The target is the ribosomal protein S18 acetylase RimI-like enzyme from Actinopolymorpha, possibly just one domain of it.

Target sequence: MTVRPFDKTADTDAVAAIDRSFRTDEAMRVSRTDDGFELTAVRTEPLTKVFPLDLDEQTDHGRWDAAWVAETTEVSSPGTVVGFAAVRFSRWNHRVELYHLYVDSAHRGRGVARALLEQIDEDPLIREQGHCLWLETSHLNVPGIRAYRALGFQPCGLDLELYGDPPSGPREIALFFARPLPQTSAP

Starting minibinder sequence: MTKEEKGKELIEKFKKSEYKEITSEEAVEYVRSFKSEPLYLQYNIERIAYDGKEAVAQINGKWYYAILK

This is the structural model for those sequences.
Amino acid sequence: MTVRPFDKTADTDAVAAIDRSFRTDEAMRVSRTDDGFELTAVRTEPLTKVFPLDLDEQTDHGRWDAAWVAETTEVSSPGTVVGFAAVRFSRWNHRVELYHLYVDSAHRGRGVARALLEQIDEDPLIREQGHCLWLETSHLNVPGIRAYRALGFQPCGLDLELYGDPPSGPREIALFFARPLPQTSAP
Amino acid sequence: MTKEEKGKELIEKFKKSEYKEITSEEAVEYVRSFKSEPLYLQYNIERIAYDGKEAVAQINGKWYYAILK
């Protein structure tokens, strides 16, 4: 597995072809408690959703600041793009937002996301941006939430009002997760 | 000007400078030492951090340092 910077000219078609869908028969229920909130996975009717992808046009408008691809090193298919990650810097509060993290469905569960995050963790420019890697995801994205937890992310917030009502179906709830970025500057 | 156009312009200016190759650990130290809050840009596979005077860039998988002003 090789991780390298995203090349808009060479990688756009391959990244656009990554399967960004997920299926779930669970959602995260948000329950109020006396002092806060609890998140509990509950069974729901099965659904499939497709996450959006912001590439050339959105990059020109400043949606994210840096991006990488993961390529296979397998002899039979060397150099095939199988993963994509993009980050946005949030300088005022010293965070790095994980804006996109996608792994092709045929390569999920093989450490592709971990390789992308390891590259981000060790990147000299990222290491000086902030204290944590931070993300937003839908309460419907239970498979993604489980993957993020396995990658060391923990819940750090939620917003019941970030999204408006959809044309049909229930309103989505924004959940926020974060994990520390490795410290590089010991005195 | 878009972030992409800014990145392209700045990286081309960097490539015409008297840059030197540095290690990734040196890149961390240079960026930490910047006097002003840096601008971070990417153009294709190339990336640069620039504080108005000093720059650190990643080109062809390697790290470089230069003074651009």

Every structure and outcome here was computed, and none was measured in a binding experiment.

## Variant 1: Ala27Glu

Ala27, in the binder's second helix, rested against the target's Pro124. In silico, changing it to Glu lowered affinity relative to the starting design, which remained the template (the best design so far, on which each variant was built).

The variant had no reliable docked position, so there were no new contacts to inspect. A long, charged side chain was probably a poor substitute for a methyl group against a nonpolar proline ring.

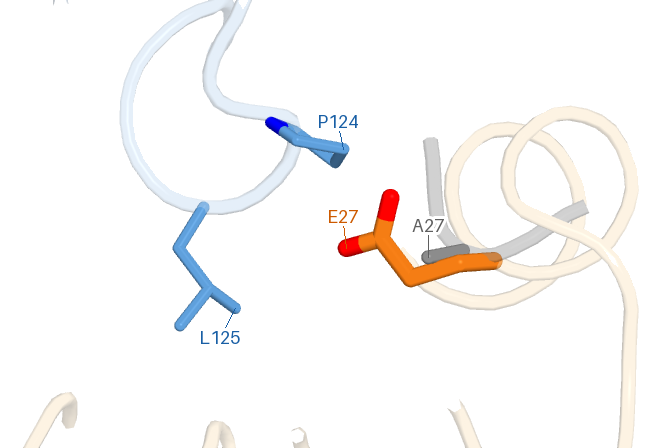
Ala27Glu beside the target's Pro124 and Leu125, with the old side chain in gray, the new one in orange and target residues in blue. The close-ups each come from a single predicted structure, whose polar contacts are dashed; the text counts only contacts that most of the models share.

## Variant 2: Asn44His

The binder's loop residue Asn44 lay against the target's Asp7. The predicted effect of Asn44His on binding was roughly nil, and the template was kept.

His44 packed against and hydrogen bonded to both Asp7 and Thr9 of the target. Elsewhere, binder Tyr40 gained a hydrogen bond to target Glu128, while binder Arg47 came off target Leu125. Polar groups pay to shed water when they pair up, which may be why the added bonds brought no net benefit.

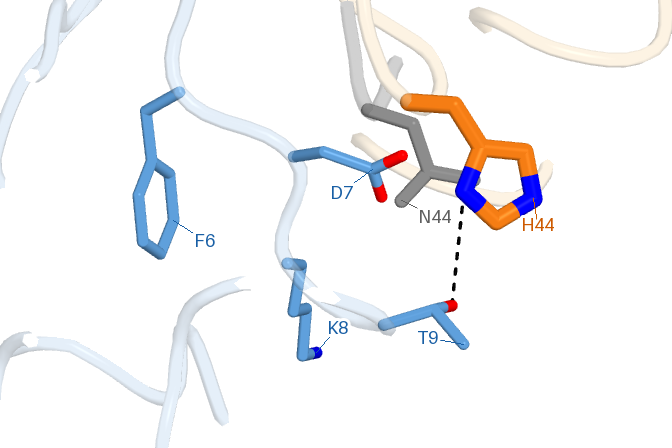
Asn44His with target residues Phe6, Asp7, Lys8 and Thr9.

## Variant 3: Glu37Asp

Glu37, in the loop before the binder's first strand, packed against the target's Arg91 and formed a salt bridge with it. Modelled engagement of the target was about unchanged with Glu37Asp, so the mutation was not carried forward.

The shorter Asp kept the negative charge but only grazed Arg91. That particular salt bridge was apparently worth little.

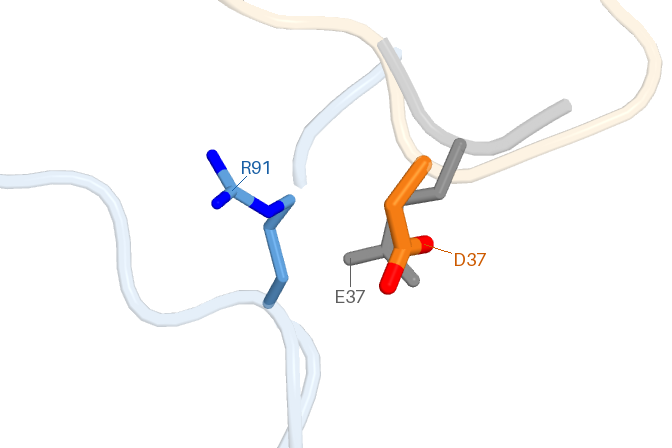
Glu37Asp next to the target's Arg91.

## Variant 4: Lys3Met and Trp63Phe

Lys3, in the binder's first helix, formed a salt bridge with target Asp65. Trp63, in its fourth strand, covered target Pro124 and Leu125. The binder with Lys3Met and Trp63Phe was predicted to bind less avidly than the template, and both mutations were dropped.

The model could not place this variant with confidence. Met removed a charge and Phe offered less surface to a hydrophobic patch, so either or both could have been responsible.

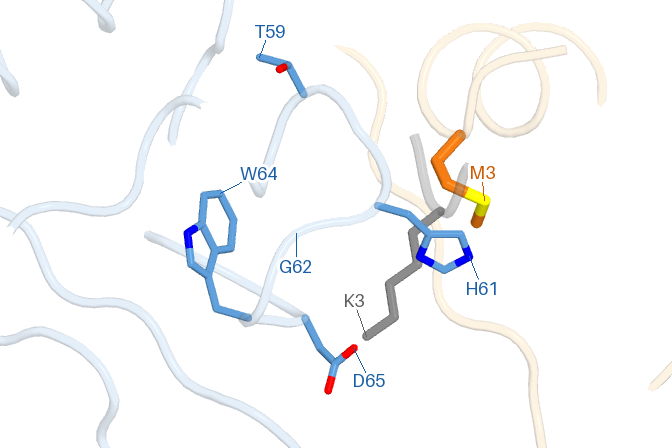
Lys3Met with target residues Thr59, His61, Gly62, Trp64 and Asp65.

## Variant 5: Glu25Asp

Glu25, in the binder's second helix, made a salt bridge to the target's Arg127. Here was the deal with Glu25Asp: it was predicted to bind better, and it became the new template.

Asp25 kept the salt bridge with a side chain one methylene shorter. Binder Arg32 gained a hydrogen bond to the backbone of target Arg127, and binder Tyr40 gained one to target Glu128, although binder Arg47 lost its packing on target Leu125. The shorter acid may have let the helix settle more favorably while leaving less side-chain motion to freeze on binding.

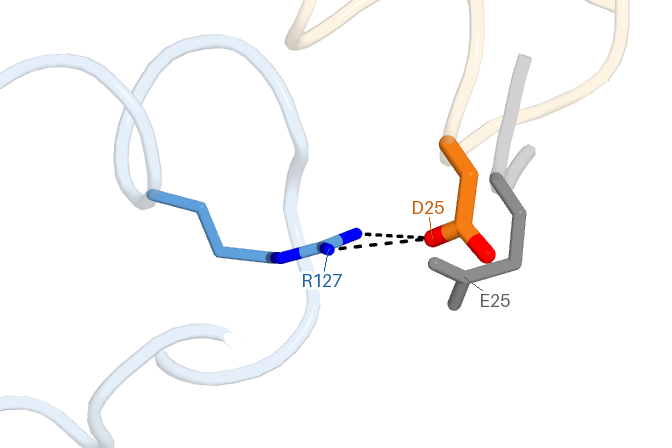
Glu25Asp next to the target's Arg127.

## Variant 6: Glu37Lys

In the new template, binder Glu37 still leaned on target Arg91, though without a steady salt bridge. Given the charge reversal Glu37Lys, the variant was expected to fall short of the template in binding, and it was set aside.

Lys37 hardly reached Arg91. Asp had made similarly little contact at no cost, so the likelier problem was putting a positive charge near the arginine.

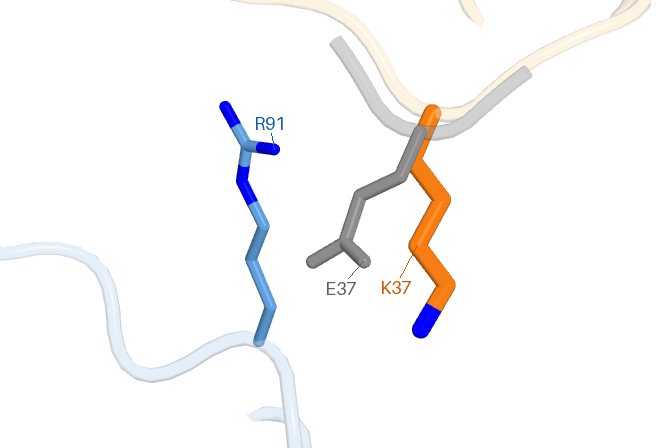
Glu37Lys next to the target's Arg91.

## Variant 7: Leu39Glu

Leu39, in the binder's first strand, had no consistent contact with the target. In silico, Leu39Glu left affinity about where it was, and the template did not change.

Glu39 found no steady partner either. Neighboring side chains in a strand point in opposite directions, so with binder Tyr40 facing the target, this one probably faced away.

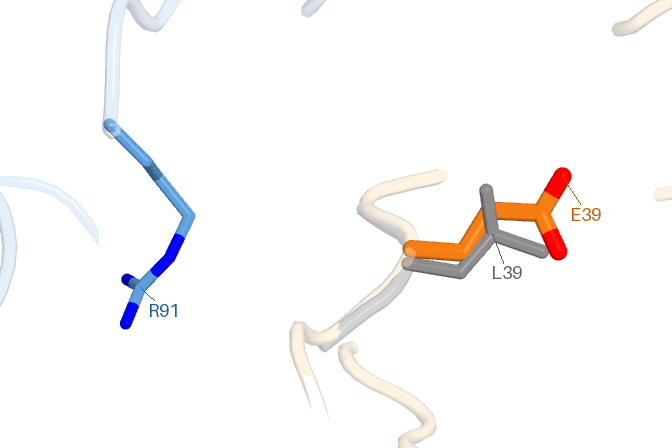
Leu39Glu with the target's Arg91.

## Variant 8: Lys3Val and Leu39Glu

This variant combined Lys3Val, at the binder lysine that paired with target Asp65, and Leu39Glu, at the strand position with no regular target contact. The computed effect on binding was unfavorable, and neither mutation was kept.

Val3 only brushed target Asp60, and Glu39 again made no lasting contact. Because Leu39Glu alone had been neutral, Lys3Val was the likely cause. A short, uncharged side chain could not replace the salt bridge, and valine also tends to suit helices poorly.

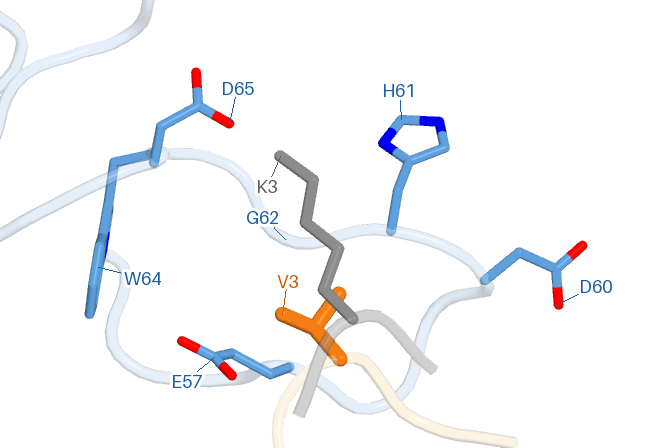
Lys3Val with nearby target residues, including Asp60, Trp64 and Asp65.

## Variant 9: Glu4Asp and Tyr40Met

Glu4, in the binder's first helix, formed a salt bridge with target Lys8. Tyr40, in its first strand, packed against target Phe89 and Leu125 and hydrogen bonded to Glu128 and Gln129. Predicted engagement of the target fell sharply with Glu4Asp and Tyr40Met, so the template stood.

No dependable binding arrangement emerged. Met lacked both the ring and the hydroxyl of tyrosine, making it a natural suspect, but the shorter Asp4 might also have struggled to reach Lys8. This variant could not separate the two.

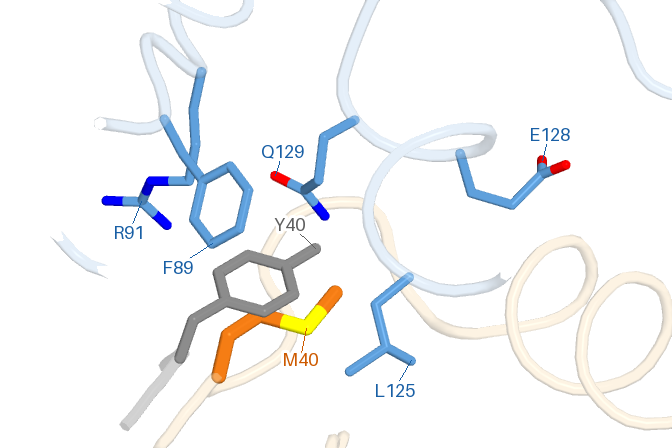
Tyr40Met among the target's Phe89, Arg91, Leu125, Glu128 and Gln129.

## Variant 10: Glu37Phe

Here an aromatic ring replaced the binder's Glu37, the loop residue resting on target Arg91. The binder with Glu37Phe was expected to bind less avidly than the template and was discarded.

Phe37 actually touched more of the target, packing against Arg91, His94 and Gln129. Binder Arg32 also gained a salt bridge to target Glu128, and binder Arg47 returned to target Leu125. However, the binder lost Asp25's salt bridge to Arg127, Arg32's hydrogen bond to the Arg127 backbone and Tyr40's bond to Glu128. Fitting the ring may have shifted the binder away from more valuable interactions.

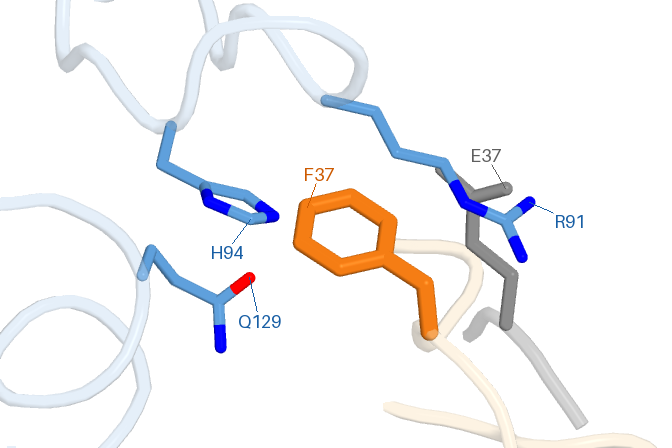
Glu37Phe with the target's Arg91, His94 and Gln129.

## Variant 11: Asp25Glu and Asn44Ser

Asp25Glu put the original residue back where the binder paired with target Arg127, and Asn44Ser shortened the loop residue lying against target Asp7. The deal with this pair was weaker predicted binding, so the template kept Asp25 and Asn44.

Ser44 hydrogen bonded to Asp7, but Glu25 had no steady target contact. Binder Arg32 traded its bond to the target's Arg127 backbone for a salt bridge with Glu128 and packing on Thr184. The hydrogen bonds from binder Tyr40 to target Glu128 and from binder Gln42 to the target's Ala67 backbone also disappeared. Undoing the earlier gain at position 25 could explain the result, though Ser44 may have contributed.

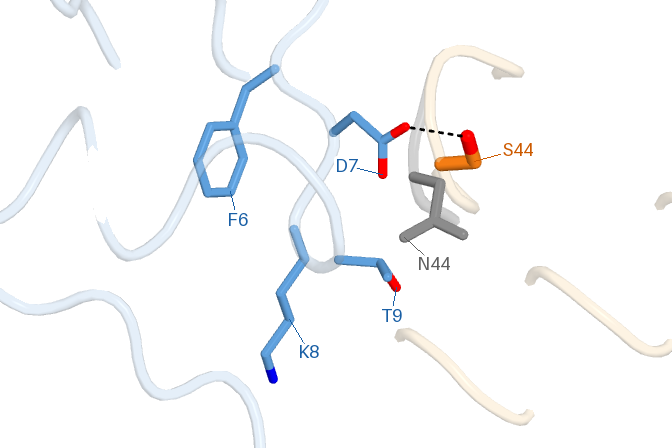
Asn44Ser with target residues Phe6, Asp7, Lys8 and Thr9.

## Variant 12: Tyr40His

The binder's Tyr40 set its ring against target Phe89 and Leu125 while hydrogen bonding to Glu128 and Gln129. Given Tyr40His alone, the variant was expected to bind less well than the template, and Tyr was retained.

His40 still packed against Phe89 and Leu125, as well as Gln129, but the hydrogen bonds were gone. Binder Arg32 also lost its bond to the backbone of target Arg127. A ring alone was apparently not enough, as the site seemed to need tyrosine's reach and hydroxyl too.

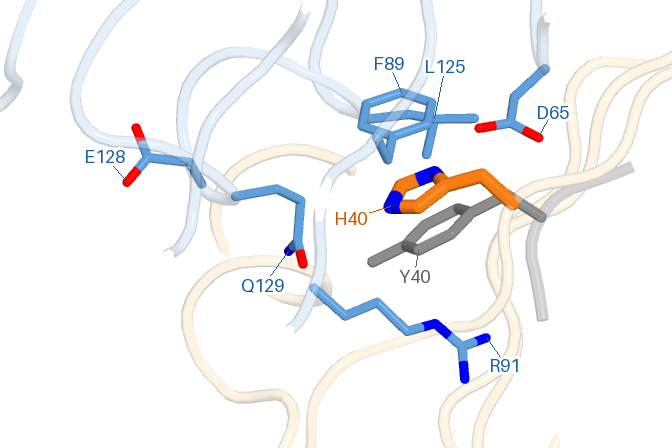
Tyr40His with surrounding target residues, including Phe89, Leu125, Glu128 and Gln129.

## Variant 13: Ala27Met and Asn44Gly

Ala27Met enlarged the binder's helix residue facing target Pro124, while Asn44Gly removed the loop side chain touching target Asp7. In silico, the pair greatly lowered affinity, and the template stayed as it was.

The binder had no convincing placement on the target. With Ala27Glu also having fared poorly, crowding against Pro124 was a plausible explanation, although this variant alone could not assign the loss to either mutation.

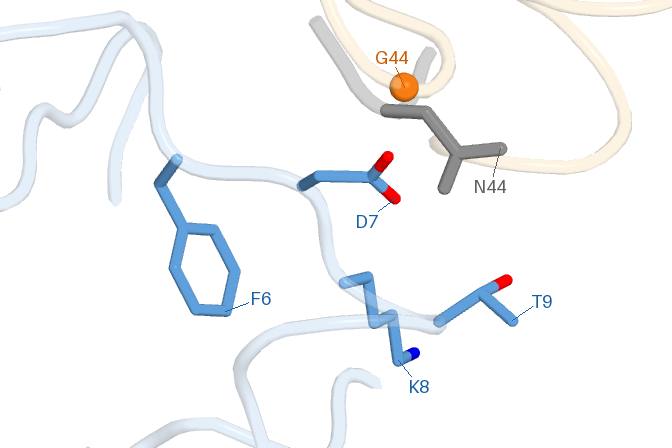
Asn44Gly with target residues Phe6, Asp7, Lys8 and Thr9.

## Variant 14: Ser36Asn and Asn44Gly

Ser36 sat in a binder loop without a regular target contact, and Asn44 lay against target Asp7. The predicted effect of Ser36Asn with Asn44Gly was favorable, and both went into the template.

Asn36 made no steady contact, Gly44 only skimmed target Phe6 and Asp7, and binder Gln42 lost its hydrogen bond to the backbone of target Ala67. These contacts did not explain the gain. Asn and Gly both suit turns, so loop geometry may have improved, but neither could be credited alone. Tolerance of Gly44 here did point to Ala27Met as the trouble in the previous variant.

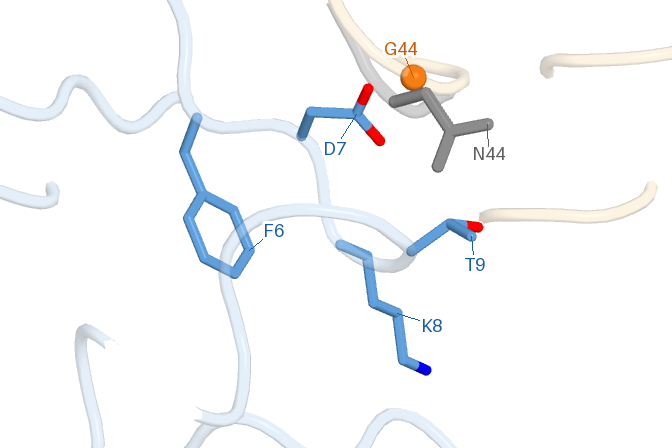
Asn44Gly, made alongside Ser36Asn, with target residues Phe6, Asp7, Lys8 and Thr9.

## Variant 15: Ile45Gly

Ile45, next to Gly44 in the loop between the binder's first two strands, packed against target Pro5 and Asp7. Modelled engagement of the target intensified greatly with Ile45Gly, and this variant became the template.

Gly45 made only glancing contact with target Pro5, Phe6 and Asp7, but other binder residues picked up interactions. Gln42 regained its hydrogen bond to the Ala67 backbone, Arg47 packed against Pro5, and Tyr40 packed against Gln129. Binder Arg32 gave up a hydrogen bond to target Thr184. The branched isoleucine had perhaps propped the loop away from the target or strained the turn, and glycine let the strands seat better.

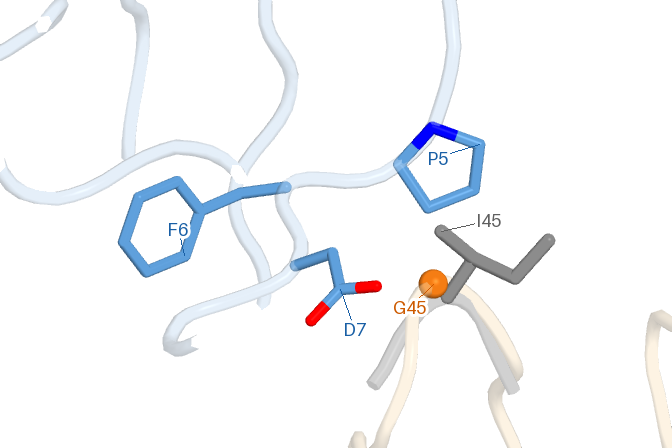
Ile45Gly with the target's Pro5, Phe6 and Asp7.

## Variant 16: Gln42Tyr

Gln42, in the binder's first strand, hydrogen bonded to the backbone of target Phe6 and Ala67. The binder with Gln42Tyr was predicted to bind far less avidly than the template, so Gln stayed.

Tyr42 lost those bonds and merely brushed target Trp64 and Asp65. Binder Arg47 came off target Pro5, and binder Arg32 swapped its bond to the target's Arg127 backbone for one to Thr184. Glutamine's slim amide can both donate and accept hydrogen bonds, and the bulky ring probably could not fit the same spot.

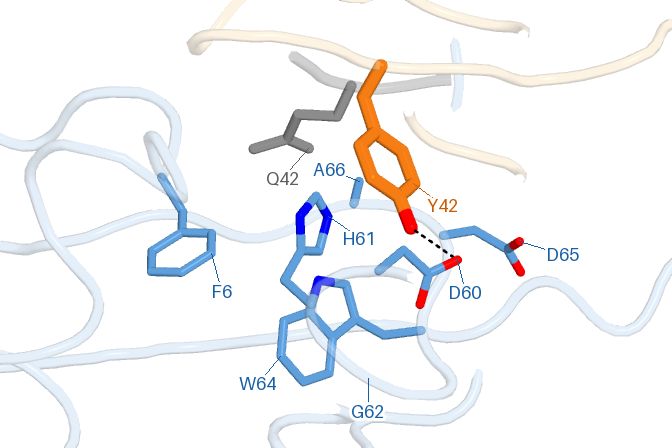
Gln42Tyr with nearby target residues, including Phe6, Trp64, Asp65 and Ala66.

## What this target wants from a binder

The best design overall was variant 15, carrying Glu25Asp, Ser36Asn, Asn44Gly and Ile45Gly. It had a confidently modelled interface and was predicted to bind far better than the starting design.

Final sequence: MTKEEKGKELIEKFKKSEYKEITSDEAVEYVRSFKNEPLYLQYGGERIAYDGKEAVAQINGKWYYAILK

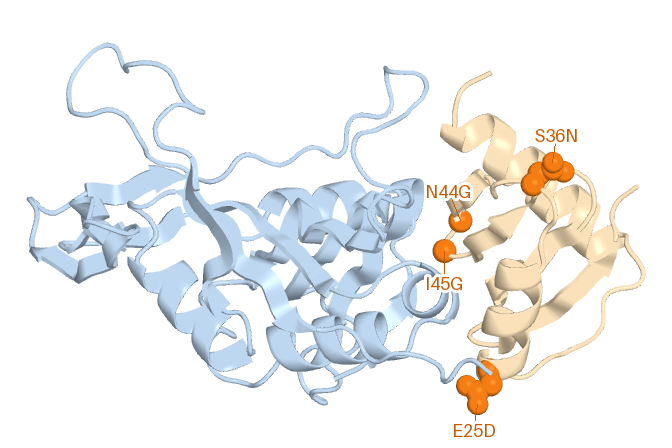
The whole final complex, with the target in pale blue, the binder in pale orange and the side chains that differ from the start as orange spheres.

The predictions favored close nonpolar packing on the target's Pro124 and Leu125, supplied by the binder's Ala27, Val28, Ala49 and Trp63. Of these, only Ala27 was changed alone, and the position appeared to need a small residue. Binder position 40 favored tyrosine, with its ring on target Phe89 and Leu125 and hydrogen bonds to Arg91, Glu128 and Gln129. Position 42 favored glutamine, whose amide reached the target backbone at Phe6 and Ala67.

Around that core, the predictions favored a short acid at binder position 25 for target Arg127, and probably lysine at position 3 for target Asp65. Binder Glu4 and Arg47 paired with target Lys8 and Asp123, and binder Arg32 held the Arg127 backbone, though none was tested in isolation. The loop facing target Pro5 to Asp7 did best with glycines, most clearly at position 45.

The predictions argued against long side chains at binder position 27, lysine or phenylalanine in place of the acid at 37, a smaller ring at 40 and a bulky ring at 42. Extra contacts alone were a poor guide: His44 and Phe37 both touched more of the target without improving predicted binding, while the largest predicted gain came from removing a side chain.